Side-chain substitutions in an antibody Fv modelled against archaeal XseB

The surface that this antibody covers on XseB comprises the target's acidic N-terminal loop and adjoining helical faces, where charged side chains surround a patch of hydrophobic ones. All structures and binding outcomes described here are computational estimates, and none has been measured.

Target sequence: MMEADEMTFEESLRTLEQLVNELEMGNLELDRALEIYERAIALRDHCRKILDECDRRVRKMIETSEGIKKEDLIID

Starting Fv: VH: EVQLVESGGGLVQPGGSLRLSCAASGFPISEYAMHWVRQAPGKGLEWVASISVEKGRTSYADSVKGRFTISADTSKNTAYLQMNSLRAEDTAVYYCAREGAFALGYWGQGTLVTVSS VL: DIQMTQSPSSLSASVGDRVTITCRASQSIIDFLAWYQQKPGKAPKLLIYSASSLRSGVPSRFSGSRSGTDFTLTISSLQPEDFATYYCQQNYWRTGTFGQGTKVEIK

A model of the two together, with the target as the first chain:
Amino acid sequence: MMEADEMTFEESLRTLEQLVNELEMGNLELDRALEIYERAIALRDHCRKILDECDRRVRKMIETSEGIKKEDLIID
Amino acid sequence: EVQLVESGGGLVQPGGSLRLSCAASGFPISEYAMHWVRQAPGKGLEWVASISVEKGRTSYADSVKGRFTISADTSKNTAYLQMNSLRAEDTAVYYCAREGAFALGYWGQGTLVTVSS
Amino acid sequence: DIQMTQSPSSLSASVGDRVTITCRASQSIIDFLAWYQQKPGKAPKLLIYSASSLRSGVPSRFSGSRSGTDFTLTISSLQPEDFATYYCQQNYWRTGTFGQGTKVEIK
Repeated sequence: MMEADEMTFEESLRTLEQLVNELEMGNLELDRALEIYERAIALRDHCRKILDECDRRVRKMIETSEGIKKEDLIID
Repeated sequence: EVQLVESGGGLVQPGGSLRLSCAASGFPISEYAMHWVRQAPGKGLEWVASISVEKGRTSYADSVKGRFTISADTSKNTAYLQMNSLRAEDTAVYYCAREGAFALGYWGQGTLVTVSS
Repeated sequence: DIQMTQSPSSLSASVGDRVTITCRASQSIIDFLAWYQQKPGKAPKLLIYSASSLRSGVPSRFSGSRSGTDFTLTISSLQPEDFATYYCQQNYWRTGTFGQGTKVEIK
């Protein structure tokens, strides 16, 4: 599922925390702050994609389990 | 499978022009920043240019600004490097690469550009 | 621009040796540093991203670390296939600057 050059959720979150800390320290020139902000947004979006895929997989698992439970309860 | 295939290298005279192509397969180039990196014979790696179609952004090394133009054609899934006003110091193998995780995870085999009189 | 100073420029080592290569950034790049391996006539190959994250499929004898603006690539026990040139690259600010490279040769 994850390609060899994709960050994991945990790596992305750790990097995002570092970027936010850089922004909060307030010592950056505007151009650099904008670049860091864009990277933070990209990491947030990447984390959101991972969470959305996890949610989709959990919903699919619930639907399959509900189908299995209904069929298993049918007794001849 | 992610694959990158460069083409368009060759021999050209100083002041000439050449266009390199990077044909991508296994992923849409609209979703990943694409880079050109060059390596002069016996020398190290030098970043040349990048394009992000998603962000509408291009960037260039100072050594090539005003002479080189990076572009992409998403319908052909191909990135290009138009090189004008070529100089002897532009002689190098030119690699195309895809960015992920803020690094260059996939590279082509390179295409040789020789600028010589 | 951010300068990446890589050292040593070359080293000789034997199979089984512990090898350490360093890069120093001229200013903070956080963890935005990658390590690449390149063999003659081949494209570079990504080993480590984000200073210390090992790319899938890269042997665990490779590791990366950061202390401030100093970054280290370590090969814990050098193998015959590890004789190559190694490059660091920052991707913190715009241009993606590479270090000068370190050639690892057979002693």

HC and LC denote the antibody's heavy and light chains, each numbered sequentially, and residues without a chain label belong to the target. Initially, HC CDR3 lies against the N-terminal loop and reaches Arg39 and Leu43, while LC CDR1 and CDR3 cover the helices. Each variant is built on the running best and compared with it, and only improvements are carried forward.

Relative to the running best, HC Phe102 to Leu seems to disfavor complex formation in the model. The CDR3 ring packs against Met7, Arg39 and Leu43, whereas leucine reaches only Met7. Despite new contacts elsewhere, the smaller side chain probably underfills this patch.

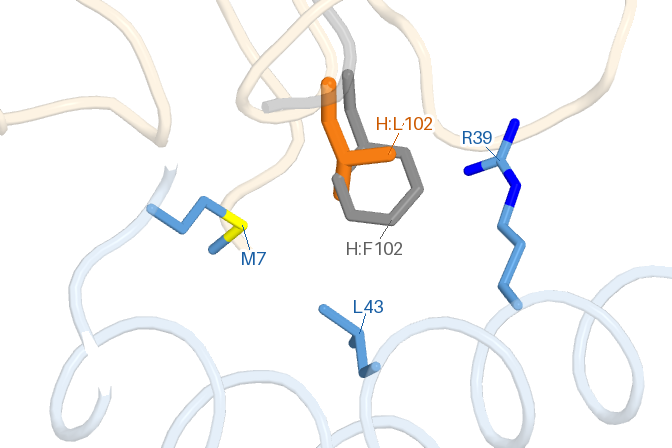
HC Phe102 to Leu beside Met7, Arg39 and Leu43, with the old side chain gray, the new one orange and target residues blue. Dashes in these pictures mark polar contacts in a single prediction; a bond that most other predictions lack is treated as absent in the text.

After HC Tyr32 to Thr, the predicted affinity is about the same. This CDR1 tyrosine only grazes Glu3, so threonine, which makes no steady contact, has little to lose.

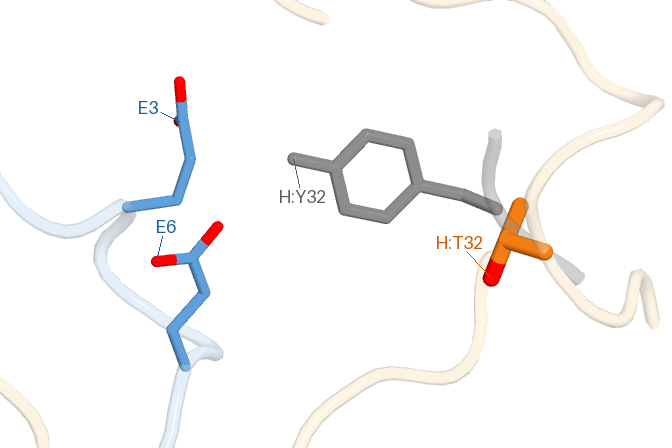
HC Tyr32 to Thr near Glu3 and Glu6.

If edited by LC Ser28 to Ala, the binder is expected to bind about as strongly. The CDR1 serine merely brushes Glu22 and alanine makes no lasting contact, suggesting that the hydroxyl is dispensable.

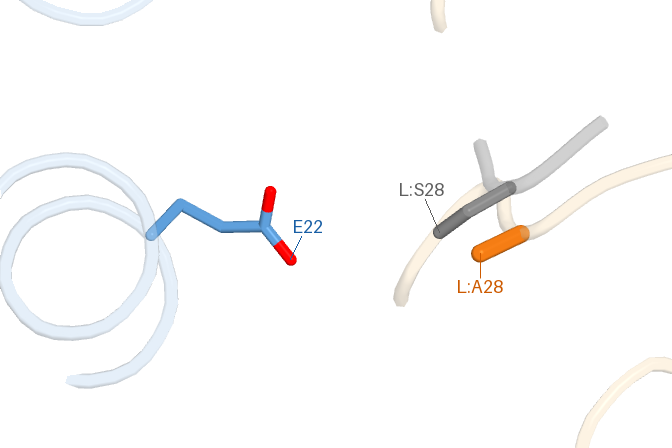
LC Ser28 to Ala near Glu22.

With HC Arg98 to Met, HC Tyr106 to Phe and LC Arg55 to Trp in place, predicted binding falls sharply. The original residues form salt bridges to Glu3 and Asp5, pack on Asp5 and contact Ala4, respectively. The variant cannot be placed reliably on the target, but removing positive charge beside an acidic loop is a plausible cause.

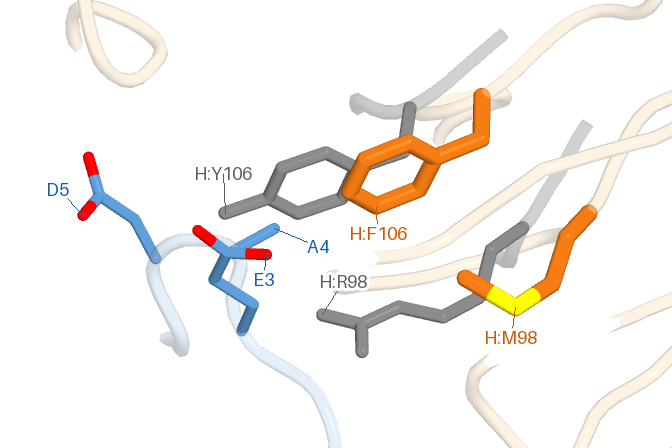
HC Arg98 to Met and HC Tyr106 to Phe near Glu3, Ala4 and Asp5.

HC Ser52 to Asn strengthens predicted binding and enters the running best. In CDR2, serine makes no steady contact and asparagine only skims Glu3. The benefit may be indirect: HC Tyr32 now packs on Met2 and Asp5 and hydrogen-bonds to the latter, although HC Tyr106 and LC Arg55 lose their packing on the loop.

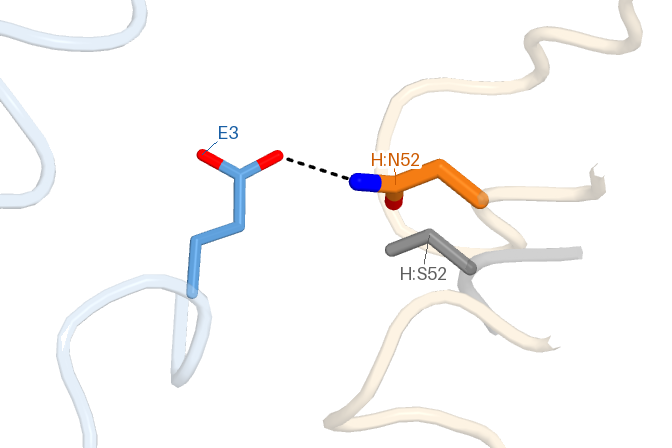
HC Ser52 to Asn near Glu3.

Judged against the running best, LC Gly96 to Arg confers improved predicted binding, and it is retained. It brings a positive charge near Arg39, where glycine made no contact, which should be repulsive. However, nearby LC Arg94 gains a salt bridge to Glu38 and packs on and hydrogen-bonds to Glu35. This CDR3 adjustment may outweigh both the repulsion and the loss of HC Lys55's salt bridges to Glu3 and Glu38.

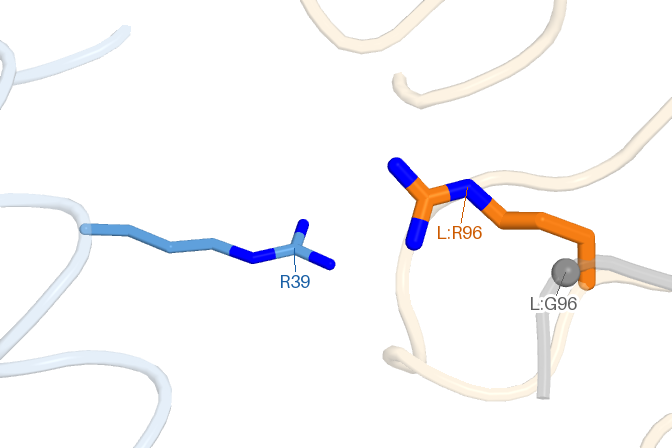
LC Gly96 to Arg near Arg39.

Relative to the running best, HC Lys55 to Tyr appears to disfavor the modelled complex. Lysine has no steady partner at this stage, while tyrosine packs on Ala42. The contacts do not explain the decline, though lysine's charge may help near acidic residues even without a fixed pairing.

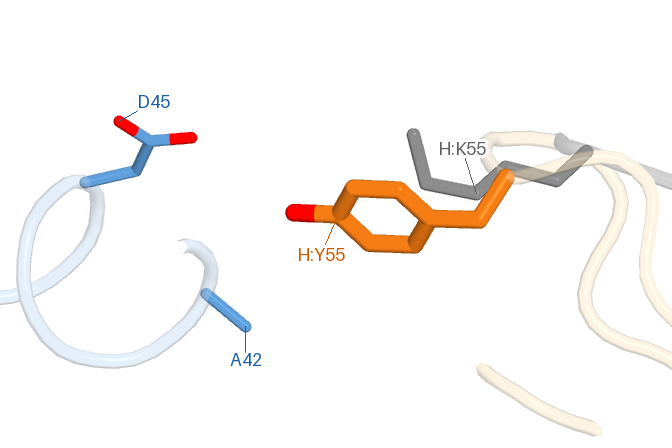
HC Lys55 to Tyr near Ala42 and Asp45.

After HC Glu31 to Asp, the computed affinity is essentially unchanged. Neither CDR1 residue touches the target consistently, and the charge is conserved.

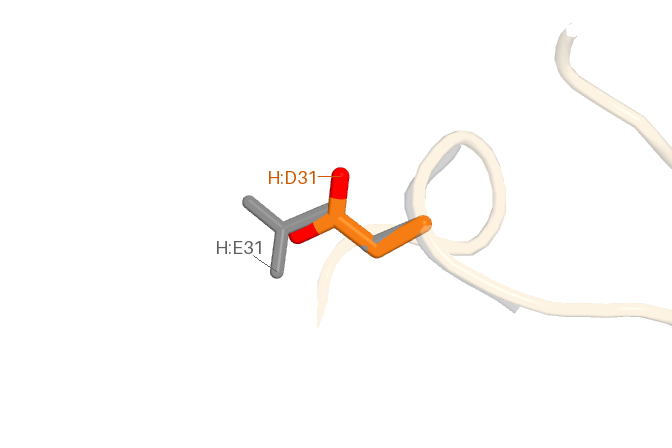
HC Glu31 to Asp, with no target residue close enough to draw.

If edited by HC Glu31 to Asp, HC Ala33 to Ser and HC Lys55 to Tyr together, the binder is expected to bind much less strongly. The only contact at these positions is a marginal one between the tyrosine and Asp45. The drop exceeds that of the tyrosine alone, implicating the serine or the combination, for reasons the contacts leave unclear.

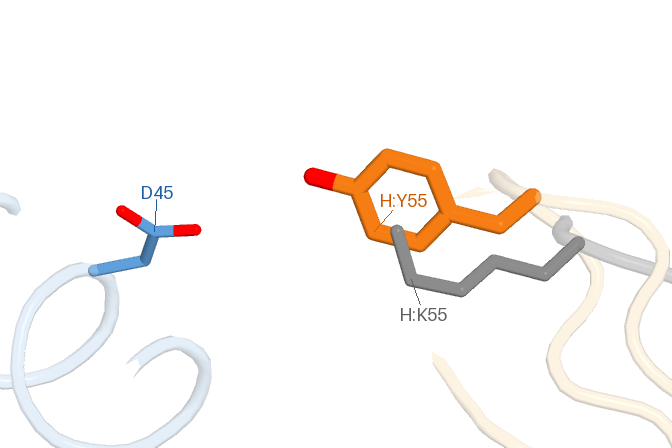
HC Lys55 to Tyr near Asp45.

With LC Asp31 to Tyr in place, predicted binding falls steeply. The CDR1 aspartate forms a salt bridge with Arg14 and a hydrogen bond with Gln18, whereas tyrosine only packs against Gln18. A neutral ring is evidently a poor replacement for a short carboxylate facing these partners.

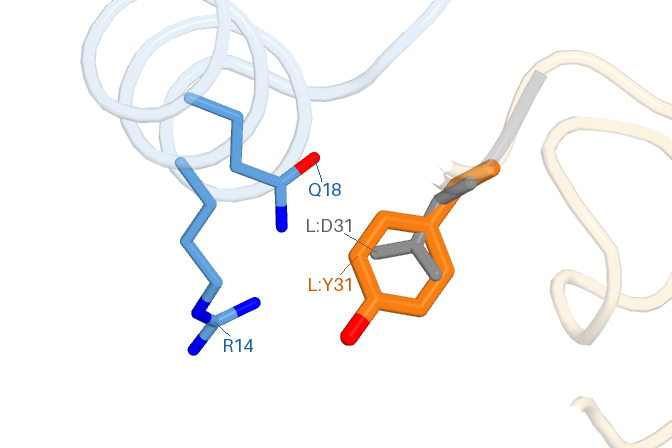
LC Asp31 to Tyr beside Arg14 and Gln18.

Together, HC Arg98 to His, HC Gly100 to Asn and HC Tyr106 to Phe weaken predicted binding. Histidine gives up the salt bridges to Glu3 and Asp5, phenylalanine loses the packing on Asp5, and HC Ala101 loses its backbone hydrogen bond to that residue. Asparagine packs on Glu6 and bonds to its backbone, apparently without compensating.

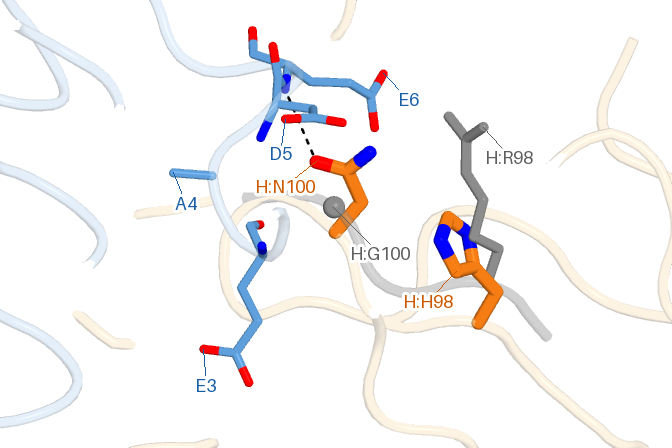
HC Gly100 to Asn and HC Arg98 to His beside Glu3, Ala4, Asp5 and Glu6.

Judged against the running best, LC Phe32 to Leu, LC Tyr92 to Phe and LC Trp93 to Asp confer diminished predicted binding. Leucine scarcely reaches the surface of Thr15, Leu19 and Arg39 that the ring covered. The new phenylalanine loses the hydrogen bond to Glu22 and the contacts with Arg32, while aspartate trades packing on Arg32 for a backbone bond to Arg39. Reduced packing may be responsible, but no substitution is isolated.

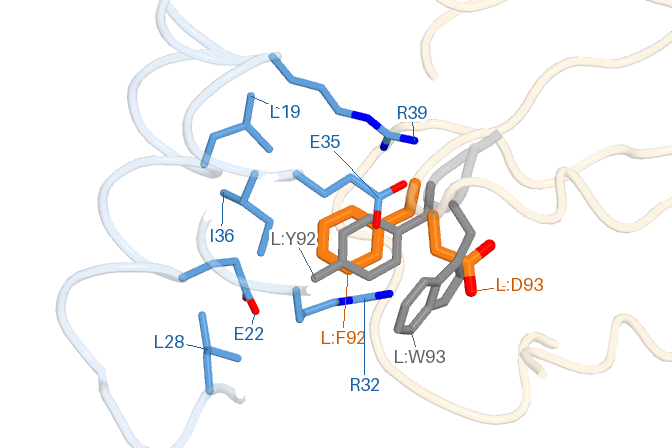
LC Tyr92 to Phe and LC Trp93 to Asp near Glu22, Arg32, Ile36 and Arg39.

Relative to the running best, HC Arg57 to Lys, LC Asn91 to Glu and LC Tyr92 to Gln seem to disfavor the modelled complex strongly. Lysine preserves the salt bridge to Glu38, and both LC positions keep their backbone bonds to Arg39. Glutamine, however, no longer engages Glu22, Arg32 or Ile36, which is the most visible cost, though the added negative charge could also contribute.

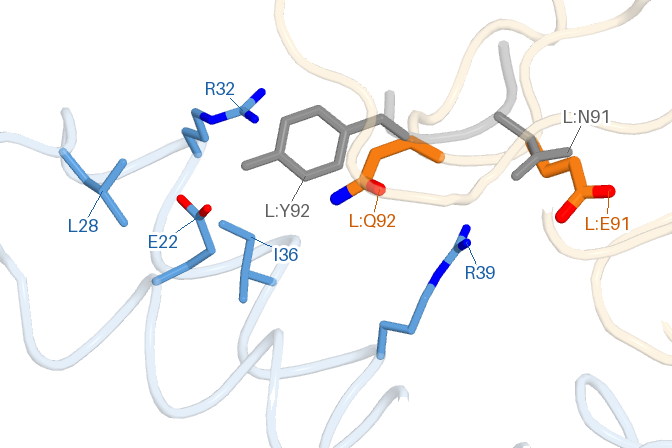
LC Tyr92 to Gln and LC Asn91 to Glu near Glu22, Arg32, Ile36 and Arg39.

After HC Tyr32 to Trp, HC Arg57 to Asn and LC Asp31 to Thr, the predicted affinity is far lower. Tryptophan adds packing on Glu3, Asp5 and Glu6, and threonine keeps the hydrogen bond to Gln18. The salt bridges from HC Arg57 to Glu38 and from LC Asp31 to Arg14 disappear, suggesting that extra packing cannot replace this charge pairing.

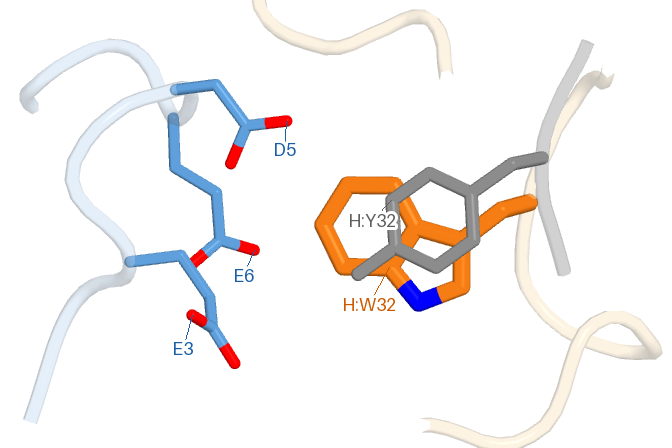
HC Tyr32 to Trp beside Glu3, Asp5 and Glu6.

If edited by LC Tyr49 to Glu, LC Asn91 to Val and LC Tyr92 to Thr, the binder is expected to bind far less strongly. No dependable arrangement of the complex emerges. The framework residue LC Tyr49 had packed on and hydrogen-bonded to Glu11, which a glutamate might repel, and threonine is probably too short to span Glu22 and Ile36.

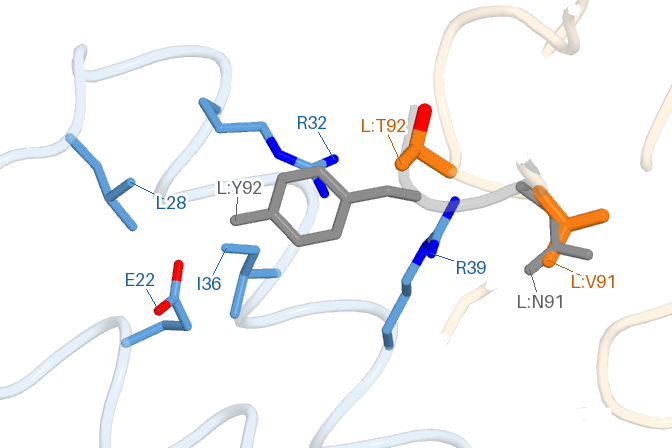
LC Tyr92 to Thr and LC Asn91 to Val, overlaid on the earlier design's pose near Glu22, Arg32, Ile36 and Arg39.

With LC Trp93 to Leu in place, predicted binding falls markedly. Leucine retains the packing on Arg32 and adds contacts with Glu35 and Arg39, so its own interactions do not explain the result. The flanking LC Tyr92 and LC Arg94 lose backbone hydrogen bonds to Arg32 and Glu35, perhaps reflecting a shift in CDR3.

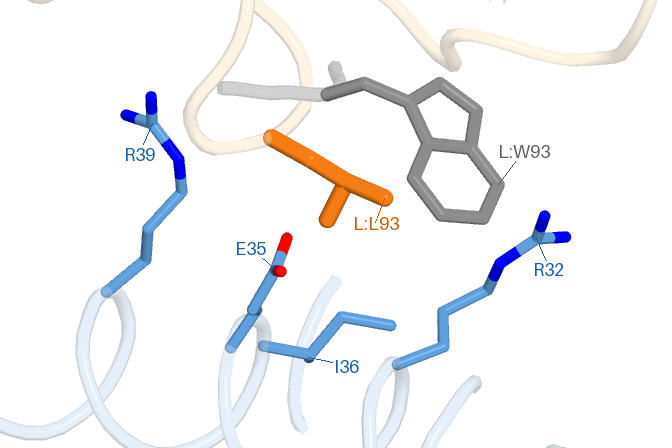
LC Trp93 to Leu beside Arg32, Glu35, Ile36 and Arg39.

LC Tyr92 to Lys leaves predicted binding roughly unchanged. Lysine loses the contacts with Arg32, but turns the hydrogen bond with Glu22 into a salt bridge and still contacts Ile36 and Arg39. A long side chain with a hydrogen-bond donor at its tip can apparently stand in for the ring.

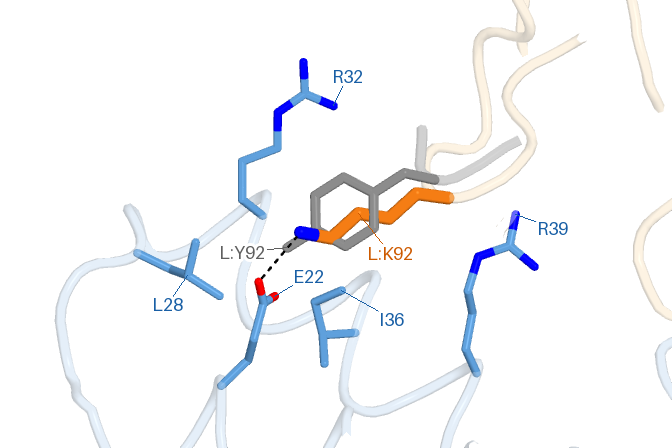
LC Tyr92 to Lys beside Glu22, Arg32, Ile36 and Arg39.

Judged against the running best, HC Phe102 to Trp, LC Ile30 to Leu and LC Trp93 to Ser confer improved predicted binding and are kept. The larger ring covers Met7, Arg39 and Leu43 and extends to Glu3, while HC Lys55 regains its salt bridges. Leucine keeps Glu22 but releases Gln18, and serine makes only glancing contact with Arg32 and Arg39. Fuller packing at HC position 102 is an attractive explanation, but the credit belongs to the set.

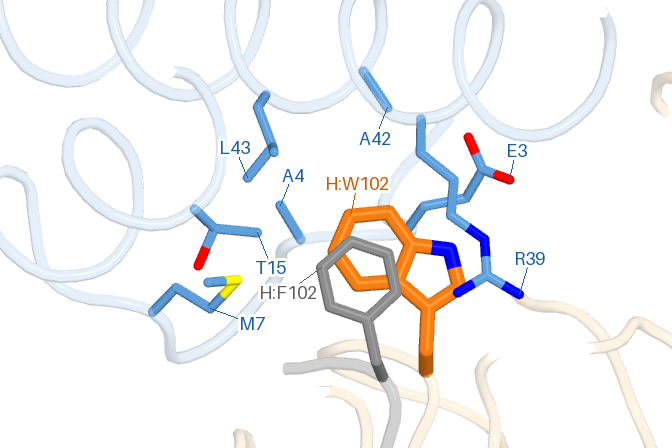
HC Phe102 to Trp beside Glu3, Met7, Arg39 and Leu43.

The best design overall thus carries HC Ser52 to Asn, HC Phe102 to Trp, LC Ile30 to Leu, LC Trp93 to Ser and LC Gly96 to Arg. It is predicted to bind far better than the starting Fv, with a confidently modelled interface.

Final Fv: VH: EVQLVESGGGLVQPGGSLRLSCAASGFPISEYAMHWVRQAPGKGLEWVASINVEKGRTSYADSVKGRFTISADTSKNTAYLQMNSLRAEDTAVYYCAREGAWALGYWGQGTLVTVSS VL: DIQMTQSPSSLSASVGDRVTITCRASQSILDFLAWYQQKPGKAPKLLIYSASSLRSGVPSRFSGSRSGTDFTLTISSLQPEDFATYYCQQNYSRTRTFGQGTKVEIK

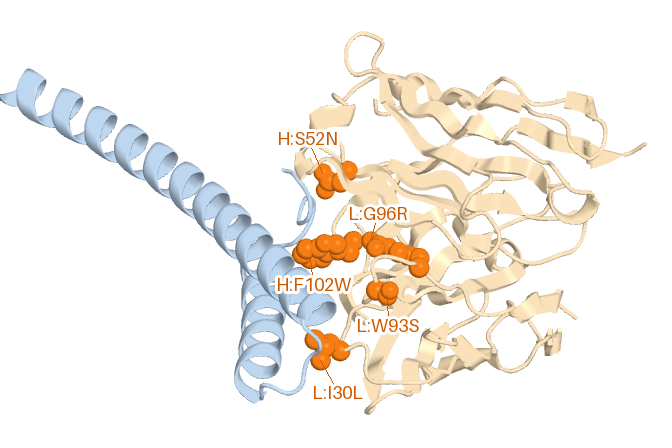
The final complex, with the target pale blue, the binder pale orange and side chains that differ from the start as orange spheres.

The predictions favor a large aromatic residue at HC position 102, against Met7, Arg39 and Leu43, surrounded by complementary charges. The clearest of these is LC Asp31, facing Arg14 and Gln18. Basic residues appear suited to HC positions 55, 57 and 98 and LC position 94, which meet Glu3, Asp5, Glu35 and Glu38. LC Phe32 and LC Tyr49 are also worth preserving, although the evidence for them, as for HC Arg57 and HC Arg98, comes from combined substitutions. LC position 92 accepts tyrosine or lysine, each reaching both Glu22 and Ile36, and asparagine at HC position 52 and arginine at LC position 96 seem to help indirectly. The predictions argue against neutralizing the paired charges, against tyrosine at HC position 55, and against leucine at HC position 102 or LC position 93, even though the latter accommodates serine in the final combination.